Mutating a nanobody against a DUF4160 domain-containing protein

The target is a DUF4160 domain-containing protein from the Terrabacteria group: MCPLLYTNTRVTINYNDHVPPHFHAEYNGNKVLVDIINSKVIKGYFPKRQLKLILAWAEIHKDELMQNWELARSHQPLYRIAPLS

The starting nanobody, numbered sequentially along its chain: DVQLQASGGGSVQAGGSLRLSCVASQNIPPNSPMGWYRQVPGSQRERVALIFESTKKYAGSVEGRFTISRDNAKNSIYLQMNNLKPEDSAVYYCRAPEEEEYWGQGTQVTVSS

Co-folded model of the target and the binder:
């Protein structure tokens, strides 16, 4: 697990995880899986406002998320991704 | 759900220009990213441009040739495509991410040599 630091939301990409490329996010005990390529929810729940923010963030940082996905499949260190604000 | 309508495609010779438009059926907040994507049959969609507030991002293959812009009063985004190449031929789609995936209707761009 390699967390991405964001004070209200924790984002992780698991090493050697199954396709499609995705990340995990957690906010106040709510958890989602988000498809990186399509920037959409695969599984889970976030409150509507937080969901909109994580989906926007994911679309903005799609290239960085895909880079981290590929690094995680190769068991290499991941890079930190900047938060929205 | 938000409906997106892309338009402005057509046929043009290499080196030419086209301007694509995308209008949304509902107001899309300025803090929601919007983007242009293209797809050649048999391939996955490729993002060519993204706009988020004042930030603009481009695929390397179109950088310097394409410009994305946004008119919040008209609920619209645009893609100005200059110096078009045959490789730019594709169906172009616009997208506004919200709770679920939103795709505009595509508009065909065909660039002949």
């Amino acid at each position: 697990m390699c967390p991405l630091l964001y004070t209200n939301t924790r984002v992780t990409i698991n090493y050697n995880d199954h396709v499609p490329p995705h990340f995990h996010a957690e906010y106040n005990g709510n958890k989602v899986l988000v498809d990186i390529i399509n920037s959409k929810v695969i599984k889970g729940y976030f409150p509507k406002r937080q969901l909109k923010l994580i989906l926007a963030w994911a679309e903005i940082h799609k290239d960085e998320l895909m880079q981290n996905w590929e690094l995680a499949r190769s068991h290499q260190p991941l890079y930190r991704i900047a938060p929205l604000s | 759900d938000v409906q997106l309508q892309a338009s402005g495609g057509g046929s043009v010779q290499a080196g030419g220009s086209l301007r694509l438009s995308c209008v949304a059926s509902q107001n899309i907040p300025p803090n929601s990213p919007m983007g242009w994507y293209r797809q050649v049959p048999g391939s996955q969609r490729e993002r060519v441009a993204l706009i988020f507030e004042s930030t603009k991002k481009y695929a390397g293959s179109v950088e310097g040739r394409f410009t994305i812009s946004r008119d919040n009063a008209k609920n619209s985004i645009y893609l100005q495509m200059n110096n078009l190449k045959p490789e730019d031929s594709a169906v172009y789609y616009c997208r506004a991410p919200e709770e679920e995936e939103y795709w505009g209707q595509g508009t065909q761009v065909t660039v002949s040599s």

All structures and binding outcomes here are computed predictions, not measurements.

Does S32T+K57R+E101D undermine what the starting nanobody, the first incumbent, does well?

Prediction: Yes, it undermines it. In the incumbent, CDR2's K57 hydrogen-bonds to the backbone of target I60, CDR3's E101 grazes target K40, and CDR1's S32 has no stable contact. Although all three mutations are conservative, the mutant has no reliable pose, and none can be blamed individually.

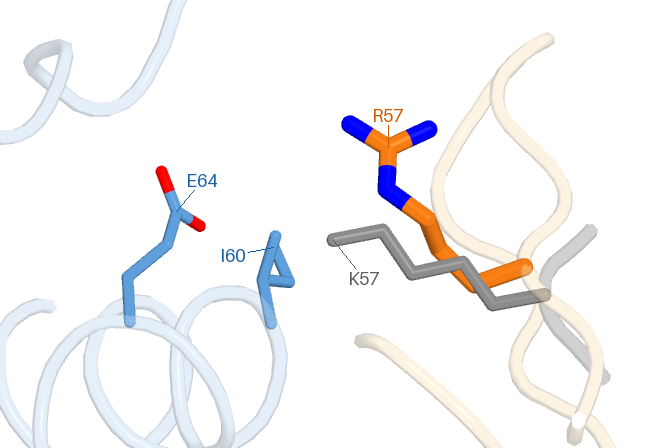
K57R near target I60 and E64, with the old side chain gray, the new one orange and target residues blue. Throughout, dashed lines are the polar contacts of just the one model drawn; the description keeps to bonds found in a majority of the models.

How does N31D+L50K+R95N stack up against the incumbent?

Prediction: Behind it, with no dependable placement. CDR1's N31 has no lasting contact to lose, but CDR2's L50 rests against target E59 and I60, while CDR3's R95 forms a salt bridge with E59 and hydrogen bonds to the target backbone at N38 and S39. Charging a packing residue or removing the arginine could each be costly.

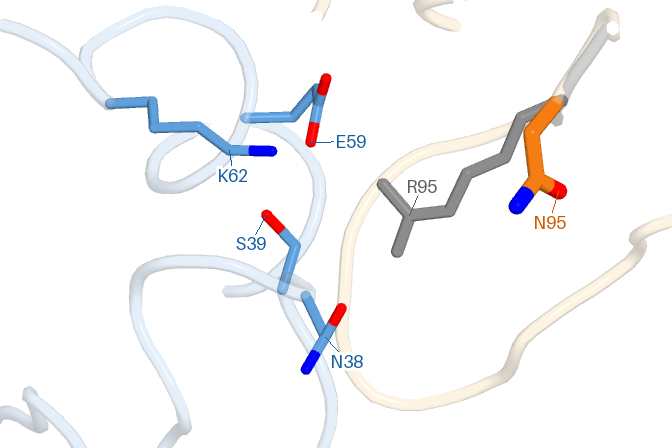
R95N overlaid on the incumbent's pose, near target N38, S39, E59 and K62.

What is the net effect of P29N+L50R+F52L on binding?

Prediction: A net loss, and the pose is uncertain. CDR1's P29 is free of the target, whereas CDR2's L50 and F52 both lie against target I60, with F52 also reaching L84. Adding a charge and removing a ring may spoil this hydrophobic patch.

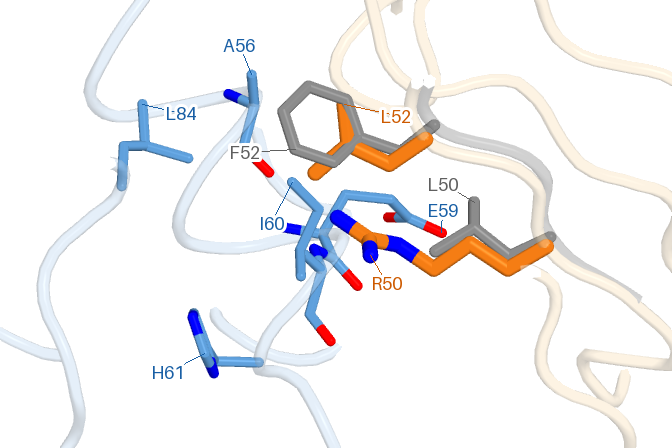
L50R and F52L overlaid on the incumbent's pose, near target A56, E59, I60 and L84.

Does N31D+E99S undermine the incumbent's hold on the target?

Prediction: Yes, it weakens it, leaving no trustworthy pose. Neither CDR1's N31 nor CDR3's E99 has a stable target contact in the incumbent, so the contacts do not explain the loss.

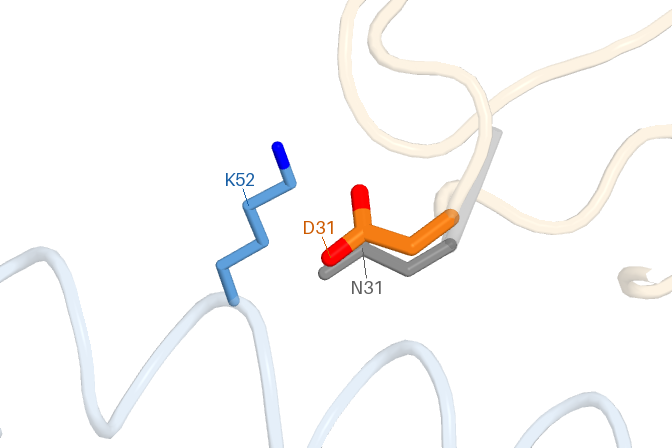
N31D overlaid on the incumbent's pose, near target K52.

How does E98I+E99L compare with the incumbent?

Prediction: Roughly level. In CDR3, E98 only brushes target L55, while I98 settles against L55 and A56 on the target's helix. L99, like E99, finds no partner. The nanobody's R95 loses its salt bridge with target E59, which may offset the added packing.

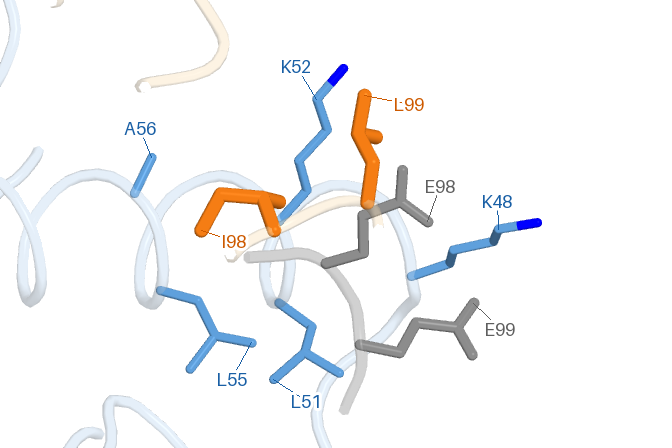
E98I and E99L near target K48, L51, K52, L55 and A56.

What is the net effect of S32V+E99Y?

Prediction: No net effect. V32 stays clear of the target, as S32 does, and the new Y99 merely skims target K52. Nanobody E98 gains packing against target A56, but the R95 bridge to target E59 again disappears. The added hydrophobic bulk seems to find little to cover.

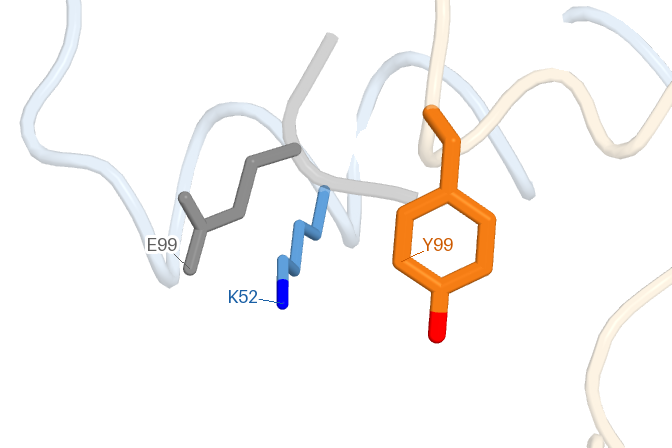
E99Y near target K52, with the incumbent overlaid on the mutant's pose.

Does N31D+P33L+E98D undermine what the incumbent does well?

Prediction: No, it builds on it by a large margin and becomes the incumbent. Where N31 had no partner, D31 forms salt bridges with target R49 and K52 and lies against K52. CDR1's L33 keeps proline's contacts with target A56 and I60 and adds E59. In CDR3, position 98 trades a faint contact with target L55 for one with K52.

The pose also shifts. Framework R47 gives up its salt bridge with target E59 for one with D63 and packs against K62. Nanobody F52 moves from target I60 to L53, and K57 loses its backbone hydrogen bond. Since N31D appeared in two losing mutants, the aspartate may pay off only in this shifted pose.

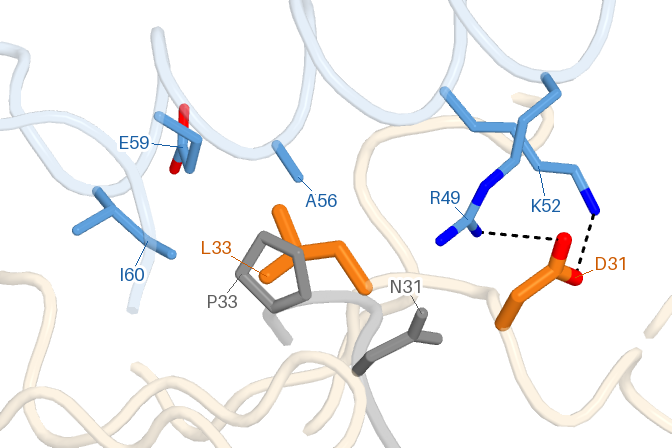
P33L and N31D near target R49, K52, A56, E59 and I60.

How does P30E+S32T stack up against the new incumbent?

Prediction: Roughly level. In CDR1, E30 engages the target no more than P30 does, and T32 grazes target K52 just like S32. Nanobody E101 loses the salt bridge it now makes with target K40, at no evident cost. Extra negative charge seems of little use without a partner.

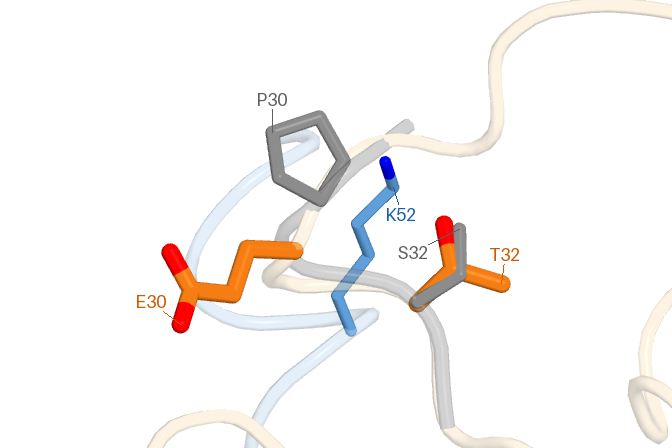
S32T and P30E near target K52.

What is the net effect of F52Y+T55R+K57M?

Prediction: A large net loss, with no credible pose. In the incumbent's CDR2, F52 nestles against target L53, A56 and L84, T55 lightly touches I60 and S85, and K57 leans on I60. A hydroxyl or a bulky charge may fit this largely nonpolar surface poorly, but the three effects cannot be separated here.

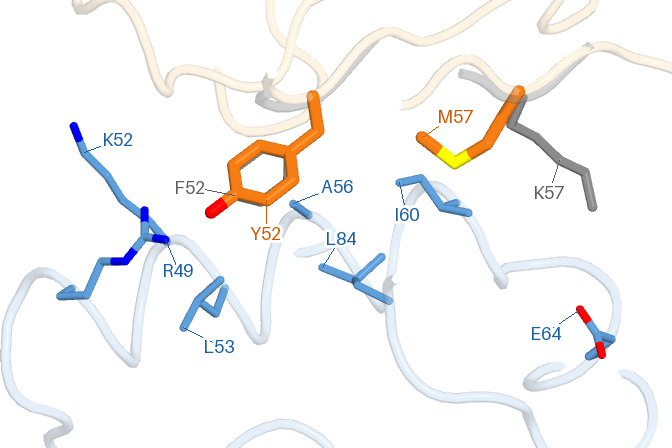
F52Y and K57M overlaid on the incumbent's pose, near target L53, A56, I60 and L84.

Does E101D undermine the incumbent?

Prediction: No, it keeps pace. Both acids form a salt bridge from CDR3 to K40 on a target strand, suggesting that the flexible lysine accommodates either length.

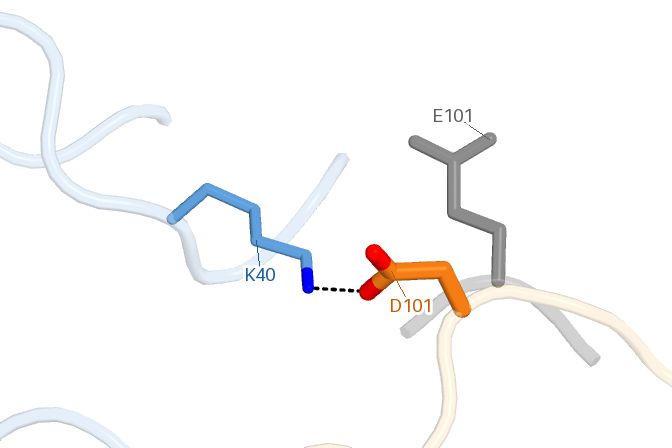
E101D beside target K40.

How does F52Y alone compare with the incumbent?

Prediction: Behind it. Tyrosine meets the same target residues as phenylalanine, L53, A56 and L84, so lost contacts are not the explanation. Its hydroxyl probably pays a price for leaving water and entering a nonpolar site.

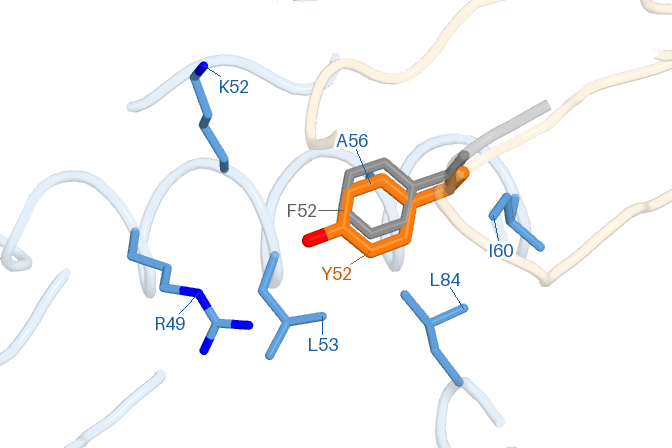
F52Y near target L53, A56, I60 and L84.

What is the net effect of S32T alone?

Prediction: No net effect. Serine and threonine both make only glancing contact with target K52, so the extra methyl group appears to matter little.

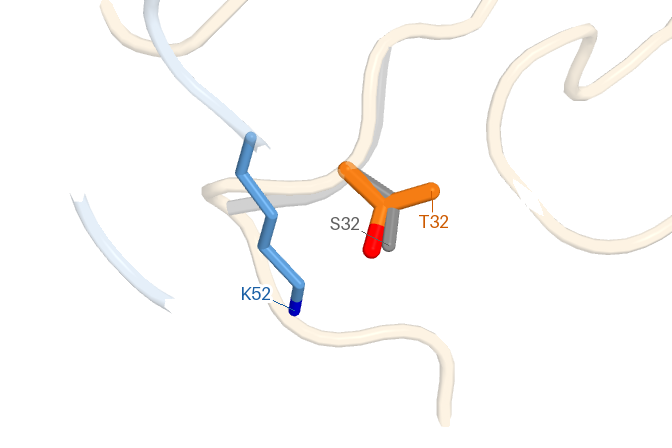
S32T beside target K52.

Does D31T undermine what the incumbent does well?

Prediction: Yes, it undermines it. D31 pairs with target R49 and K52, whereas neutral T31 holds no stable contact. CDR2's E53 also loses its salt bridge with target R49. This single mutation supports a real role for the negative charge at position 31 in this pose.

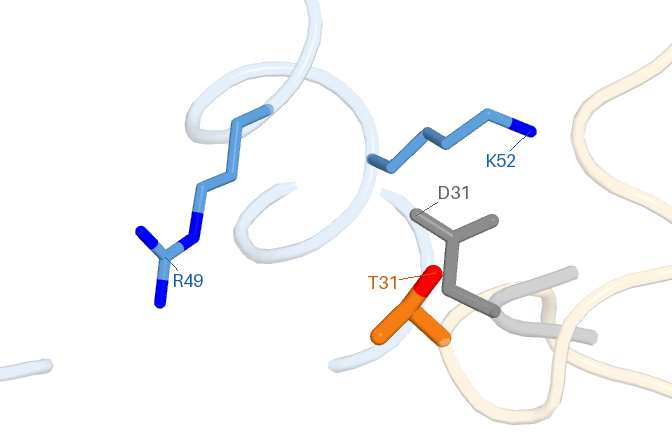
D31T near target R49 and K52.

How does P29S+P97V stack up against the incumbent?

Prediction: Ahead of it, and it takes over as incumbent. CDR1's S29 hydrogen-bonds to target K52, which P29 only brushed. CDR3's V97 gives up proline's packing against target E59, yet three salt bridges appear from that loop: R95 to target E59, D98 to K52 and E99 to K48. Removing prolines may let the loops align their charges, though neither mutation is tested alone.

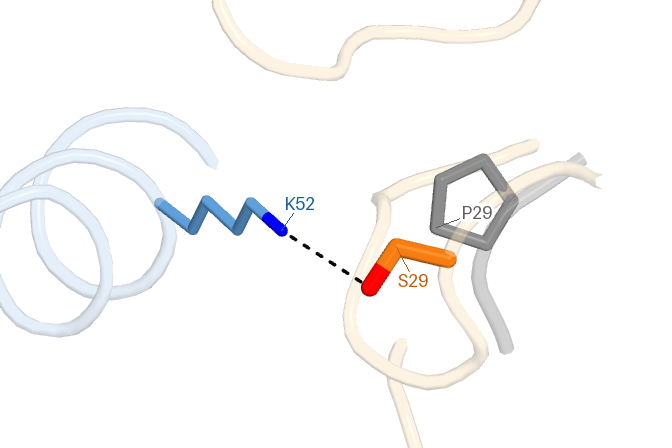
P29S beside target K52.

What is the net effect of K57M alone?

Prediction: A net gain, making this mutant the incumbent. Methionine lies against target I60 as lysine did, but without a charge, which plausibly suits that hydrophobic side chain better. Nanobody R47 adds a hydrogen bond to the I60 backbone, and T55 now packs against target L84. The earlier loss with F52Y+T55R+K57M therefore probably owed more to the other two mutations.

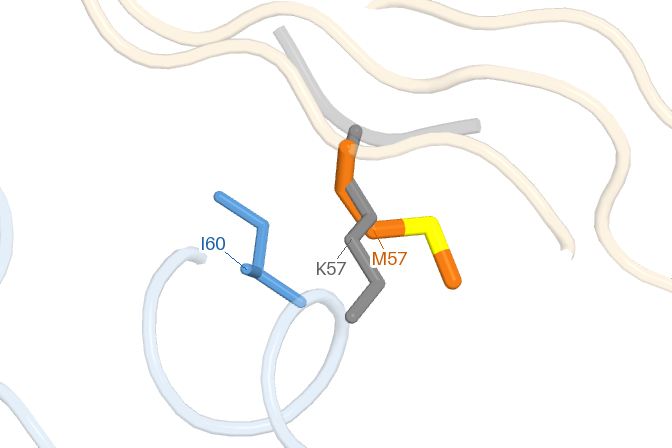
K57M beside target I60.

Does L50M+M57L+E99D undermine the incumbent?

Prediction: Yes, severely, and no pose can be trusted. In the incumbent, L50 and M57 both cover target I60, L50 also meets E59, and E99 packs and pairs with target K48. The mutations preserve chemical character, so shape or reach may be at fault, but the culprit is unknown.

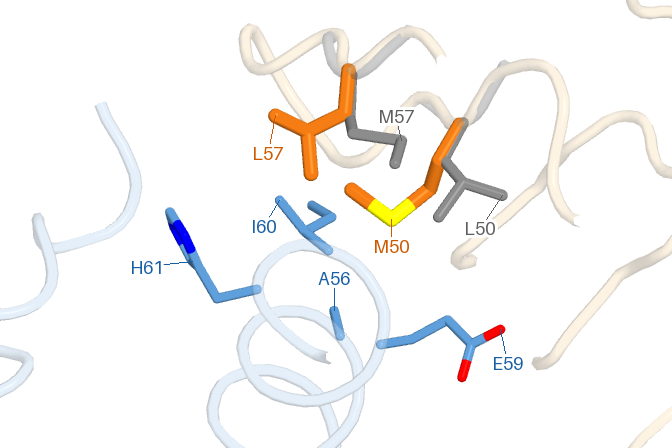
L50M and M57L overlaid on the incumbent's pose, near target A56, E59, I60 and H61.

How does M57S+R95Y+E99Y compare with the incumbent?

Prediction: Far behind it. Small S57 scarcely reaches target I60, which methionine covered. Y95 rests against target E59 without arginine's salt bridge, and Y99 trades the pairing with target K48 for packing against L51. Nanobody E101 ends up near the like-charged E59, while R47 loses packing against target E59 and K62, and T55 against L84. Lost packing, lost charge pairs and repulsion probably add up.

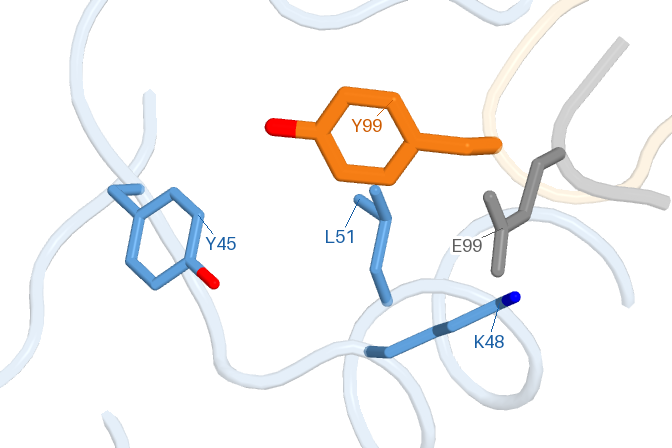
E99Y near target Y45, K48 and L51.

What is the net effect of F52Y on the present incumbent?

Prediction: A net loss. The ring still touches target L53, A56 and L84, but nanobody R47 loses its hydrogen bond to the backbone of target I60. A setback in two backgrounds strengthens the inference that this site disfavors a hydroxyl.

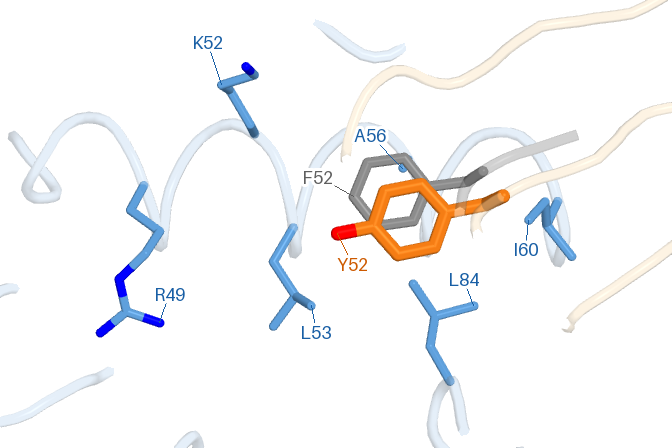
F52Y near target R49, K52, L53, A56, I60 and L84.

The best design overall carries P29S+N31D+P33L+K57M+P97V+E98D. It has a confidently modelled interface and is predicted to bind far better than the starting nanobody.

Final sequence: DVQLQASGGGSVQAGGSLRLSCVASQNISPDSLMGWYRQVPGSQRERVALIFESTKMYAGSVEGRFTISRDNAKNSIYLQMNNLKPEDSAVYYCRAVDEEEYWGQGTQVTVSS

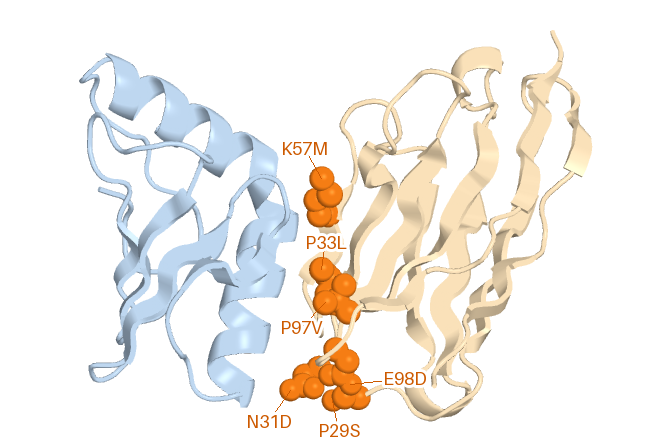
The final complex, with the target pale blue, the nanobody pale orange and side chains that differ from the start as orange spheres.

Against this target, the predictions favor a nonpolar center ringed by complementary charges. Nanobody L33, L50, F52 and M57 cover the target's helical L53, A56, E59 and I60, together with L84 in its terminal loop. Phenylalanine is preferred to tyrosine at 52, and methionine to lysine at 57. Nanobody S54 and T55 add hydrogen bonds to the backbone of target S85.

The target's basic residues call for acids: D31 for R49 and K52, E53 for R49, D98 for K52, E99 for K48 and E101 for K40. Of these, D31 has the most direct support, while 101 accepts either acid. The target's acidic E59 takes a salt bridge from R95 and a hydrogen bond from framework Y37, and its D63 pairs with R47.

The predictions argue against a hydroxyl on the ring at 52 and against losing the charge at 31. Every mutant altering L50 or R95 also falls behind, though always alongside other mutations. The changes tried at 30 and 32 offer no predicted gain.